# Side-chain swaps in a nanobody against a C40 family peptidase

The target was a C40 family peptidase from Enterobacterales.

Target sequence: MNDDILTHAKRCTPAESCGYVVKTAFETVYLPCENISAEPGMYFRMSPEDYIRASFLGEVVALVHSHPGDGGQPYLSTVDRTLQIQSGLDWWLVSDERIHKFRCVPHLTGRQFEHGVTD

Starting nanobody, numbered sequentially along the chain: QVQLVESGGGSVQAGGSLRLSCAASGTTSNDFFMGWFRQAPGKEREGVAALFPFLGAIYYADSVKGRFTVSLDNAKNTVYLQMNSLKPEDTALYYCAASNGRSLAAFFDGKNNYWGQGTQVTVSA

Structure prediction before any mutation:
């Protein structure tokens, strides 16, 4: 799974890769998706259809995207954090051939309430 | 605890239209997605449509695609099902459902859903 994520990110460079981590009845898999952003070297955008497909495959546990190139920022931007809270998903970020994992703590939904912002 | 109240059911002739409403209250989560199921006499309950607020993702069953439309009024916390070009086979008890899960497959299997009481739709030939 992690090798699939890193390979996809490398193959998409200089564009940002994106996809979903999905827990099926049998295994956890990476589902690579098309980045449909008008500026894929700077931003990523995912289709609603790819989310629906992932959601029927199993439980969507993470959204994955990359910051390509040497010295790509290993952090989620403030905009990314806002979108992460709206998604209700953990977000994984590929930077410098490493996977950085950012938990989403749902606002008003968990027993321990935290803001969904981490650096 | 989530409470769901359906309305808008009734009788209509084939080719007609109806709009169902589902008002949600008492939520403890803002990550709920909502959808519609139906159950015809003597049949198993089936999924009709689901709205997941992330990315505006909407699913329709093949049997209703192009005829039914789901929409959301965030201010009223209400989901609508606009049903056009109704057929006698659309006759069923229609249920609203909600979930804070992350699997549409589990949602349509009915696992851990919150359910309304249902509203009857009858389409005569």
């Amino acid at each position: 799974m992690n090798d699939d994520i890193l390979t996809h990110a490398k193959r998409c460079t200089p564009a940002e890769s994106c996809g979903y981590v999905v827990k099926t009845a049998f295994e956890t898999v990476y589902l690579p998706c098309e980045n449909i952003s008008a500026e894929p070297g700077m931003y990523f955008r995912m289709s609603p259809e790819d989310y629906i497909r992932a959601s029927f495959l199993g439980e969507v546990v993470a959204l994955v995207h990359s910051h390509p190139g040497d010295g790509g920022q290993p952090y989620l931007s403030t905009v990314d954090r806002t979108l992460q809270i709206q998604s209700g998903l953990d977000w994984w970020l590929v930077s410098d051939e490493r996977i950085h994992k950012f938990r989403c703590v749902p606002h008003l939904t968990g027993r321990q309430f935290e803001h969904g912002v981490t650096d | 605890q989530v409470q769901l109240v359906e309305s808008g059911g009734g009788s209509v002739q084939a080719g007609g239209s109806l709009r169902l409403s589902c008002a949600a209250s008492g939520t403890t989560s803002n990550d709920f997605f909502m959808g519609w199921f139906r159950q015809a006499p003597g049949k198993e309950r089936e999924g009709v449509a689901a709205l997941f607020p992330f990315l505006g993702a909407i699913y329709y069953a093949d049997s209703v695609k192009g005829r039914f439309t789901v929409s959301l009024d965030n201010a009223k916390n209400t989901v609508y099902l606009q049903m056009n070009s109704l057929k006698p086979e659309d006759t069923a008890l229609y249920y609203c459902a909600a979930s804070n899960g992350r699997s549409l497959a589990a949602f349509f299997d009915g696992k851990n859903n919150y359910w309304g009481q249902g509203t009857q739709v009858t389409v005569s030939a």

Every structure and every effect on binding described here was computed, not measured.

## Phe32→Arg and Phe54→Gly

The first variant combined Phe32→Arg in CDR1 with Phe54→Gly in CDR2 and was predicted to stabilize the complex. Binder position 32 made no persistent contact with the target as either residue. Phe54 had rested against the target's Tyr51, Leu63 and Ser87, whereas glycine only grazed Gln86 and Ser87.

The nanobody also shifted its pose. Its Leu55 left the target's Pro48, but its Asp31 reached Gly88 and its Phe33 settled against Tyr51 and Ser55. Removing a bulky ring may have let CDR1 move closer, although neither swap was tested alone. This variant became the parent sequence.

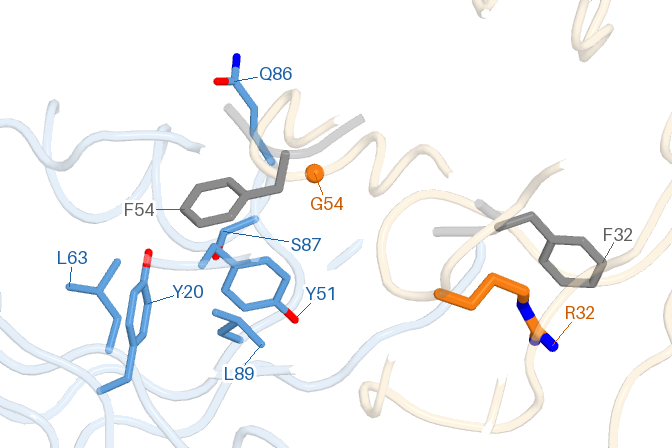
Phe54→Gly and Phe32→Arg with target residues including Tyr51, Leu63, Gln86 and Ser87, showing old side chains in gray, new ones in orange and the target's residues in blue. These views use one predicted model apiece and draw its polar contacts as dashes; only those that persist from model to model count as bonds in the text.

## Leu55→Gln

Swapping Leu55→Gln in CDR2 was predicted to leave the stability of the complex about the same. Leucine had lain against the target's Tyr51 and Ser87. Glutamine kept the Tyr51 contact, reached Leu89 and formed hydrogen bonds to Tyr20 and the backbone of Ser87, while the binder's Asn30 gained one to the backbone of Ile85.

However, the binder's Ala57 lost touch with Pro48, and its Tyr59 and Ala105 came away from Phe56. The polar gains plausibly just offset the lost hydrophobic packing. The parent sequence kept leucine.

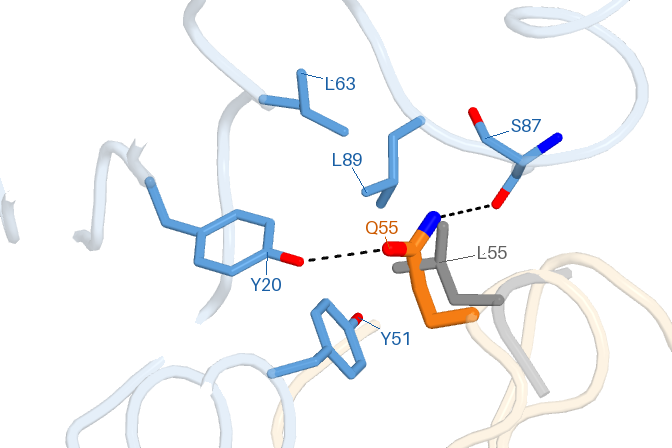
Leu55→Gln beside the target's Tyr20, Tyr51, Ser87 and Leu89.

## Arg102→Thr

A more stable complex was predicted for Arg102→Thr in CDR3. Arginine had formed a salt bridge with the target's Glu59 and leaned on Leu89. Threonine gave up both, but retained a backbone hydrogen bond to Glu59 and added another to Tyr51. Its side chain hydrogen-bonded to Glu59 and the backbone of Val60, and also nestled against Val60.

Next door, the binder's Ser103 traded its backbone hydrogen bond to Glu59 for packing against that residue and a hydrogen bond to the backbone of Ser55. A short hydroxyl side chain may suit this target strand better than a long, flexible one whose salt bridge competes with water. Thr102 was carried forward.

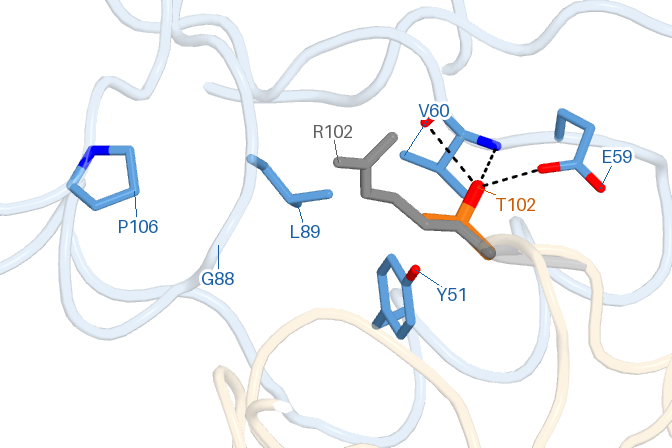
Arg102→Thr with the target's Tyr51, Glu59, Val60 and Leu89.

## Ala57→Lys

Ala57→Lys in CDR2 was predicted to destabilize the complex severely. Alanine's methyl group had fitted against Pro48, Tyr51 and Ile52 on a target helix, and with lysine no reliable binding pose emerged. A long, charged side chain probably could not be accommodated on this close-fitting hydrophobic surface. Alanine stayed.

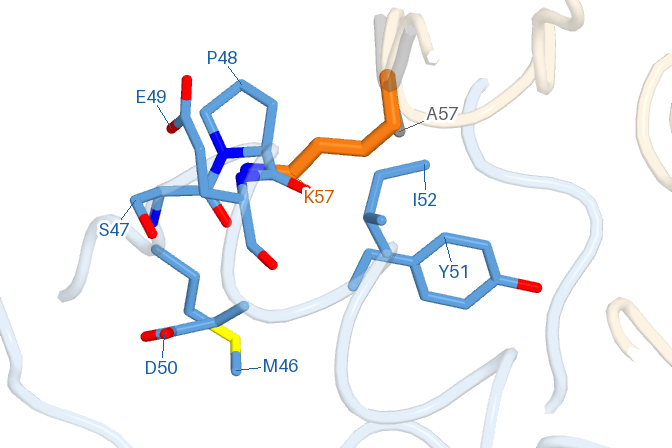
Ala57→Lys, overlaid on the parent's pose, near the target's Pro48, Tyr51 and Ile52.

## Ala105→Val

In CDR3, Ala105→Val was predicted to destabilize the complex. Valine touched the target's Phe56 just as alanine had, but the binder's Phe108 lost its contact with that ring, and Ser103 lost its hydrogen bond to the backbone of Ser55. The branched side chain may have nudged the loop away from the helix, so that extra hydrophobic bulk meant less packing overall. The swap was dropped.

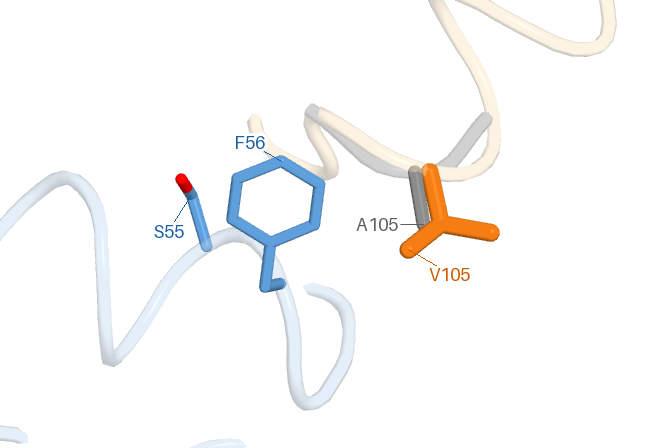
Ala105→Val next to the target's Ser55 and Phe56.

## Ile58→Asp

The prediction for Ile58→Asp in CDR2 was a sharply destabilized complex. Isoleucine had only brushed the target's Ile52, yet the aspartate variant could not be placed on the target with confidence. So marginal a contact does not explain the result. Aspartate's charge, or its poor fit to extended backbone, may have disturbed the neighboring binder residues Ala57 and Tyr59. The parent sequence was retained.

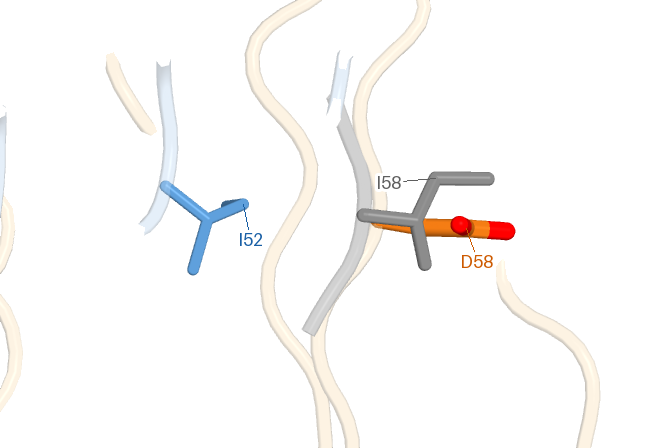
Ile58→Asp, overlaid on the parent's pose, with the target's Ile52.

## Ile58→Thr and Gly110→Gln

Together, Ile58→Thr in CDR2 and Gly110→Gln in CDR3 were predicted to stabilize the complex. Threonine skimmed the target's Ile52 as isoleucine had, and binder position 110 made no lasting target contact before or after. The binder's Ser103 even lost its hydrogen bond to the backbone of Ser55, so the contacts do not account for the gain.

Unlike aspartate, threonine is uncharged and keeps isoleucine's β-branching, which may be why position 58 accepted it. The benefit could have come from either swap, and both entered the parent sequence.

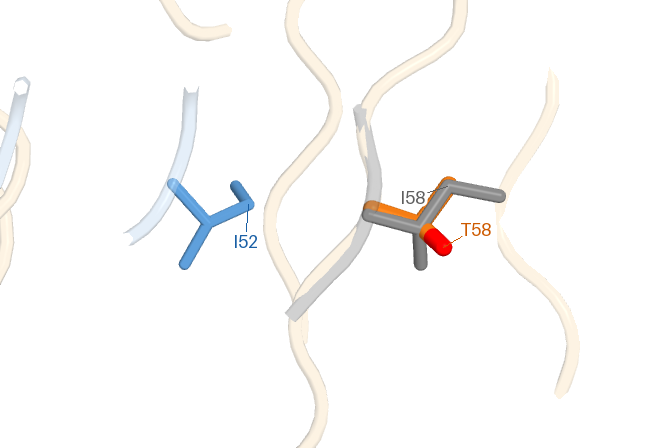
Ile58→Thr near the target's Ile52.

## Asn30→Tyr and Ser103→Lys

Pairing Asn30→Tyr in CDR1 with Ser103→Lys in CDR3 was predicted to destabilize the complex greatly. Asn30 had hydrogen-bonded to the backbone of the target's Ile85 and Gln86, while Ser103 had sat against Gly58 and Glu59. The variant had no dependable pose.

Tyrosine cannot reproduce the geometry of asparagine's amide, and lysine may have been too large for its site despite the nearby negative charge. Either could have been responsible, and neither was kept.

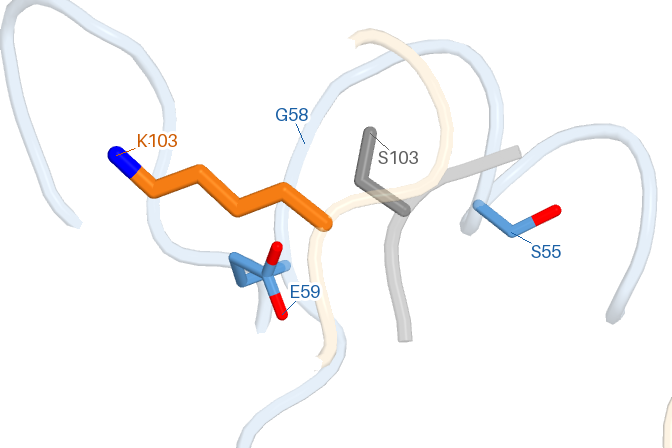
Ser103→Lys, overlaid on the parent's pose, by the target's Ser55, Gly58 and Glu59.

## Gly56→Pro

Strong destabilization of the complex was predicted for Gly56→Pro in CDR2. Both residues made only glancing contact with the target's Pro48, but the flanking binder residues suffered: Leu55 lost Ser87, and Ala57 lost Tyr51. Glycine allows backbone angles that proline's ring forbids, so the swap probably reshaped the turn that positioned these neighbors. Glycine remained in the parent sequence.

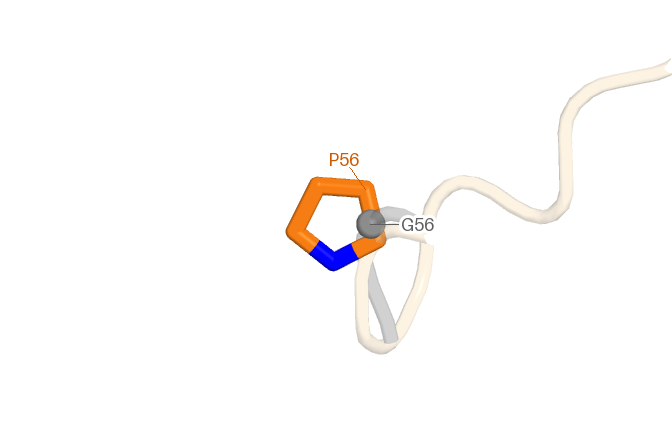
Gly56→Pro, with no target residue close enough to be drawn.

## Thr102→His and Leu104→His

Two CDR3 swaps, Thr102→His and Leu104→His, were jointly predicted to destabilize the complex heavily. Thr102 had supplied hydrogen bonds to the target's Glu59 and Val60. Leu104 had lain across Ile52, Ser55 and Phe56, with a hydrogen bond joining its backbone to that of Ser55.

No convincing pose was found with the histidines. A polar ring is probably a poor substitute for either a compact hydroxyl or a hydrophobic anchor, although their separate costs were unknown. Both swaps were discarded.

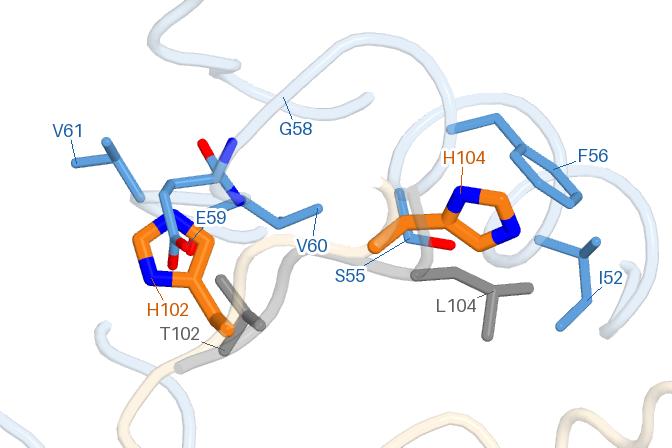
Thr102→His and Leu104→His, overlaid on the parent's pose, with the target's Ile52, Ser55, Phe56, Glu59 and Val60.

## Gly56→Tyr and Ala57→Gly

The CDR2 variant carrying Gly56→Tyr and Ala57→Gly was predicted to form a far less stable complex. It gave no trustworthy pose, and it lacked the alanine methyl group that had met the target's Pro48, Tyr51 and Ile52. Tyrosine also replaced a glycine that had hardly touched the target but may have been needed for the turn, as the proline variant suggested. The two effects could not be separated, and the parent sequence stood.

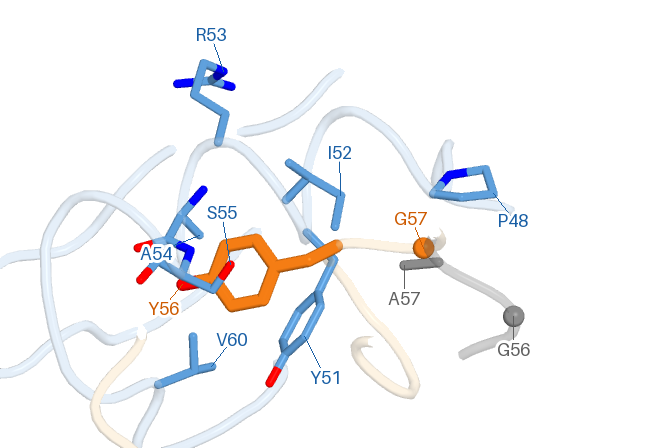
Gly56→Tyr and Ala57→Gly, overlaid on the parent's pose, beside the target's Pro48, Tyr51 and Ile52.

## Lys111→Glu

Reversing a charge with Lys111→Glu in CDR3 was predicted to neither stabilize nor destabilize the complex appreciably. Neither side chain engaged the target consistently, which probably explains the indifference. Lysine was retained.

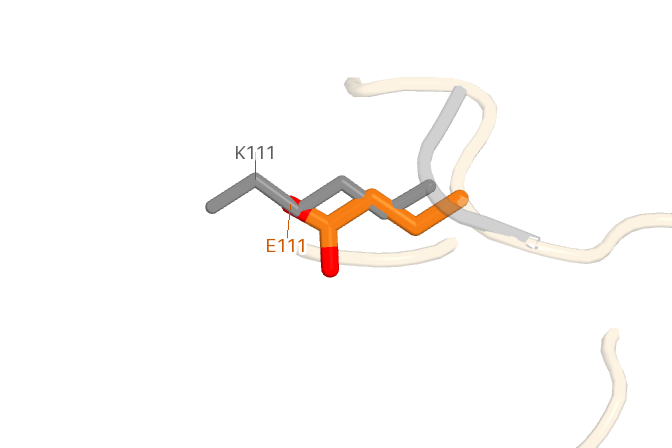
Lys111→Glu, with no target residue near enough to be shown.

## Leu55→Gln in the later parent sequence

When Leu55→Gln was made in the parent sequence carrying Thr58, Thr102 and Gln110, it was predicted to destabilize the complex markedly. Leucine had still been resting on the target's Tyr51 and Ser87, but this time glutamine yielded no credible pose.

The contacts do not reveal why a formerly neutral swap became costly. Perhaps the intervening changes left less freedom for the rearrangement that had accompanied glutamine before. Tolerance in one sequence did not guarantee tolerance in a close relative, and leucine stayed.

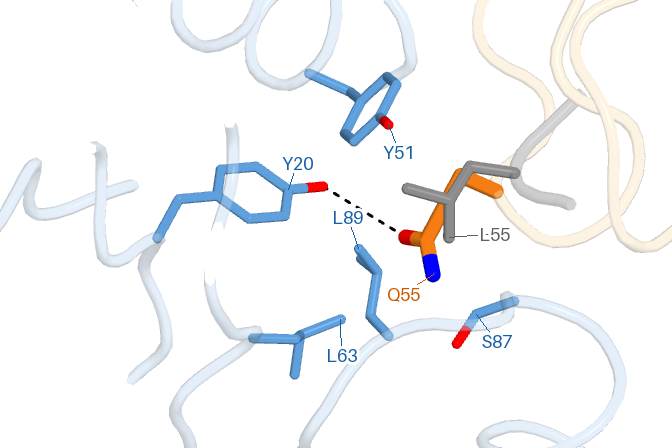
Leu55→Gln in the later parent sequence, with the target's Tyr20, Tyr51, Ser87 and Leu89.

## Leu55→Glu

Leu55→Glu was predicted to cause a large loss of complex stability. Leucine's contacts with the target's Tyr51 and Ser87 gave way to an unresolved pose. Burying a carboxylate there would be costly, but uncharged glutamine had fared badly in the same parent sequence, so the loss of hydrophobic packing is the likelier common cause. The swap was not adopted.

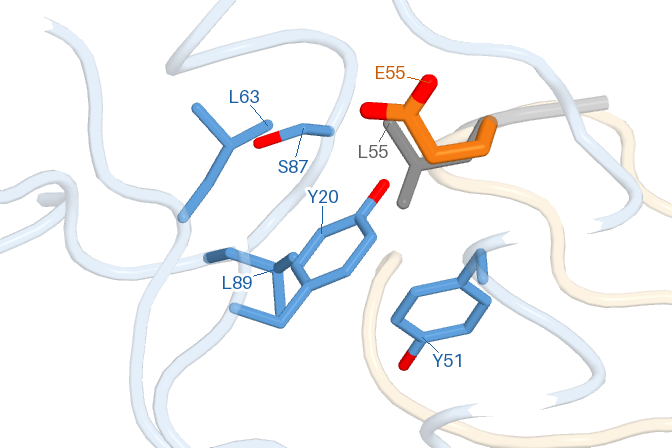
Leu55→Glu, overlaid on the parent's pose, near the target's Tyr20, Tyr51, Ser87 and Leu89.

## Asn30→Gly and Gly54→Asp

Combining Asn30→Gly in CDR1 with Gly54→Asp in CDR2 was predicted to destabilize the complex substantially. The modelled pose became unreliable. Glycine removed the amide that had bonded to the backbone of the target's Ile85 and Gln86, while aspartate introduced charge where the binder passed close to Gln86 and Ser87. Either change might have unsettled this edge of the interface, and neither was carried forward.

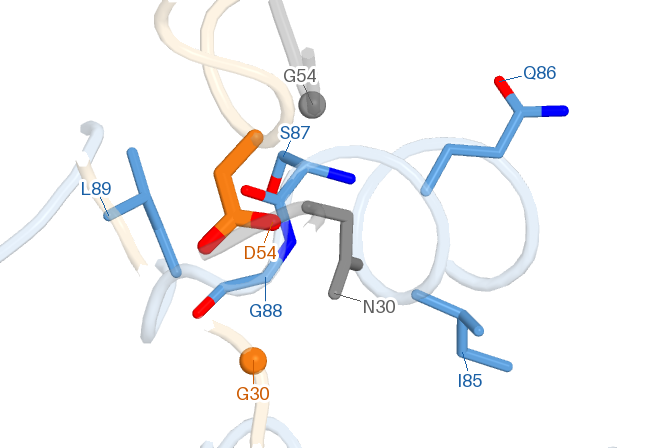
Gly54→Asp and Asn30→Gly, overlaid on the parent's pose, with the target's Ile85, Gln86 and Ser87.

## The resulting design

The best design carried Phe32→Arg, Phe54→Gly, Ile58→Thr, Arg102→Thr and Gly110→Gln. It was predicted to form a far more stable complex than the starting nanobody, with a confidently modelled interface.

Final sequence: QVQLVESGGGSVQAGGSLRLSCAASGTTSNDRFMGWFRQAPGKEREGVAALFPGLGATYYADSVKGRFTVSLDNAKNTVYLQMNSLKPEDTALYYCAASNGTSLAAFFDQKNNYWGQGTQVTVSA

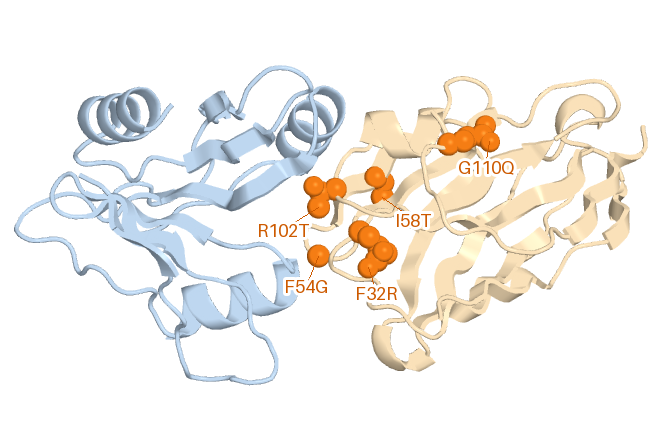
The whole final complex, with the target in pale blue, the binder in pale orange and side chains that differ from the start as orange spheres.

## What this target wants from a binder

The predictions favored close hydrophobic packing on the target helix bearing Pro48, Tyr51, Ile52, Ser55 and Phe56. The binder supplied aromatic rings at Phe33, Phe52, Tyr59 and Phe108, aliphatic side chains at Leu55 and Leu104, and small methyl groups at Ala57 and Ala105.

Around that core, they favored short polar side chains. At the target's Glu59 and Val60, the hydrogen bonds of binder Thr102 did better than arginine's salt bridge, with a small Ser103 alongside. Binder Asn30 met the backbone of Ile85 and Gln86, and Asp31 lay against Gly88. The preferred CDR2 had glycines at 54 and 56, though the evidence for Gly54, Asn30, Ser103 and Leu104 came from paired swaps.

The predictions argued against lysine at binder position 57, valine at 105, proline at 56, aspartate at 58 and, in the final sequence, polar side chains at 55. Overall, they favored snug packing and undisturbed loop shape over added bulk or charge at the interface.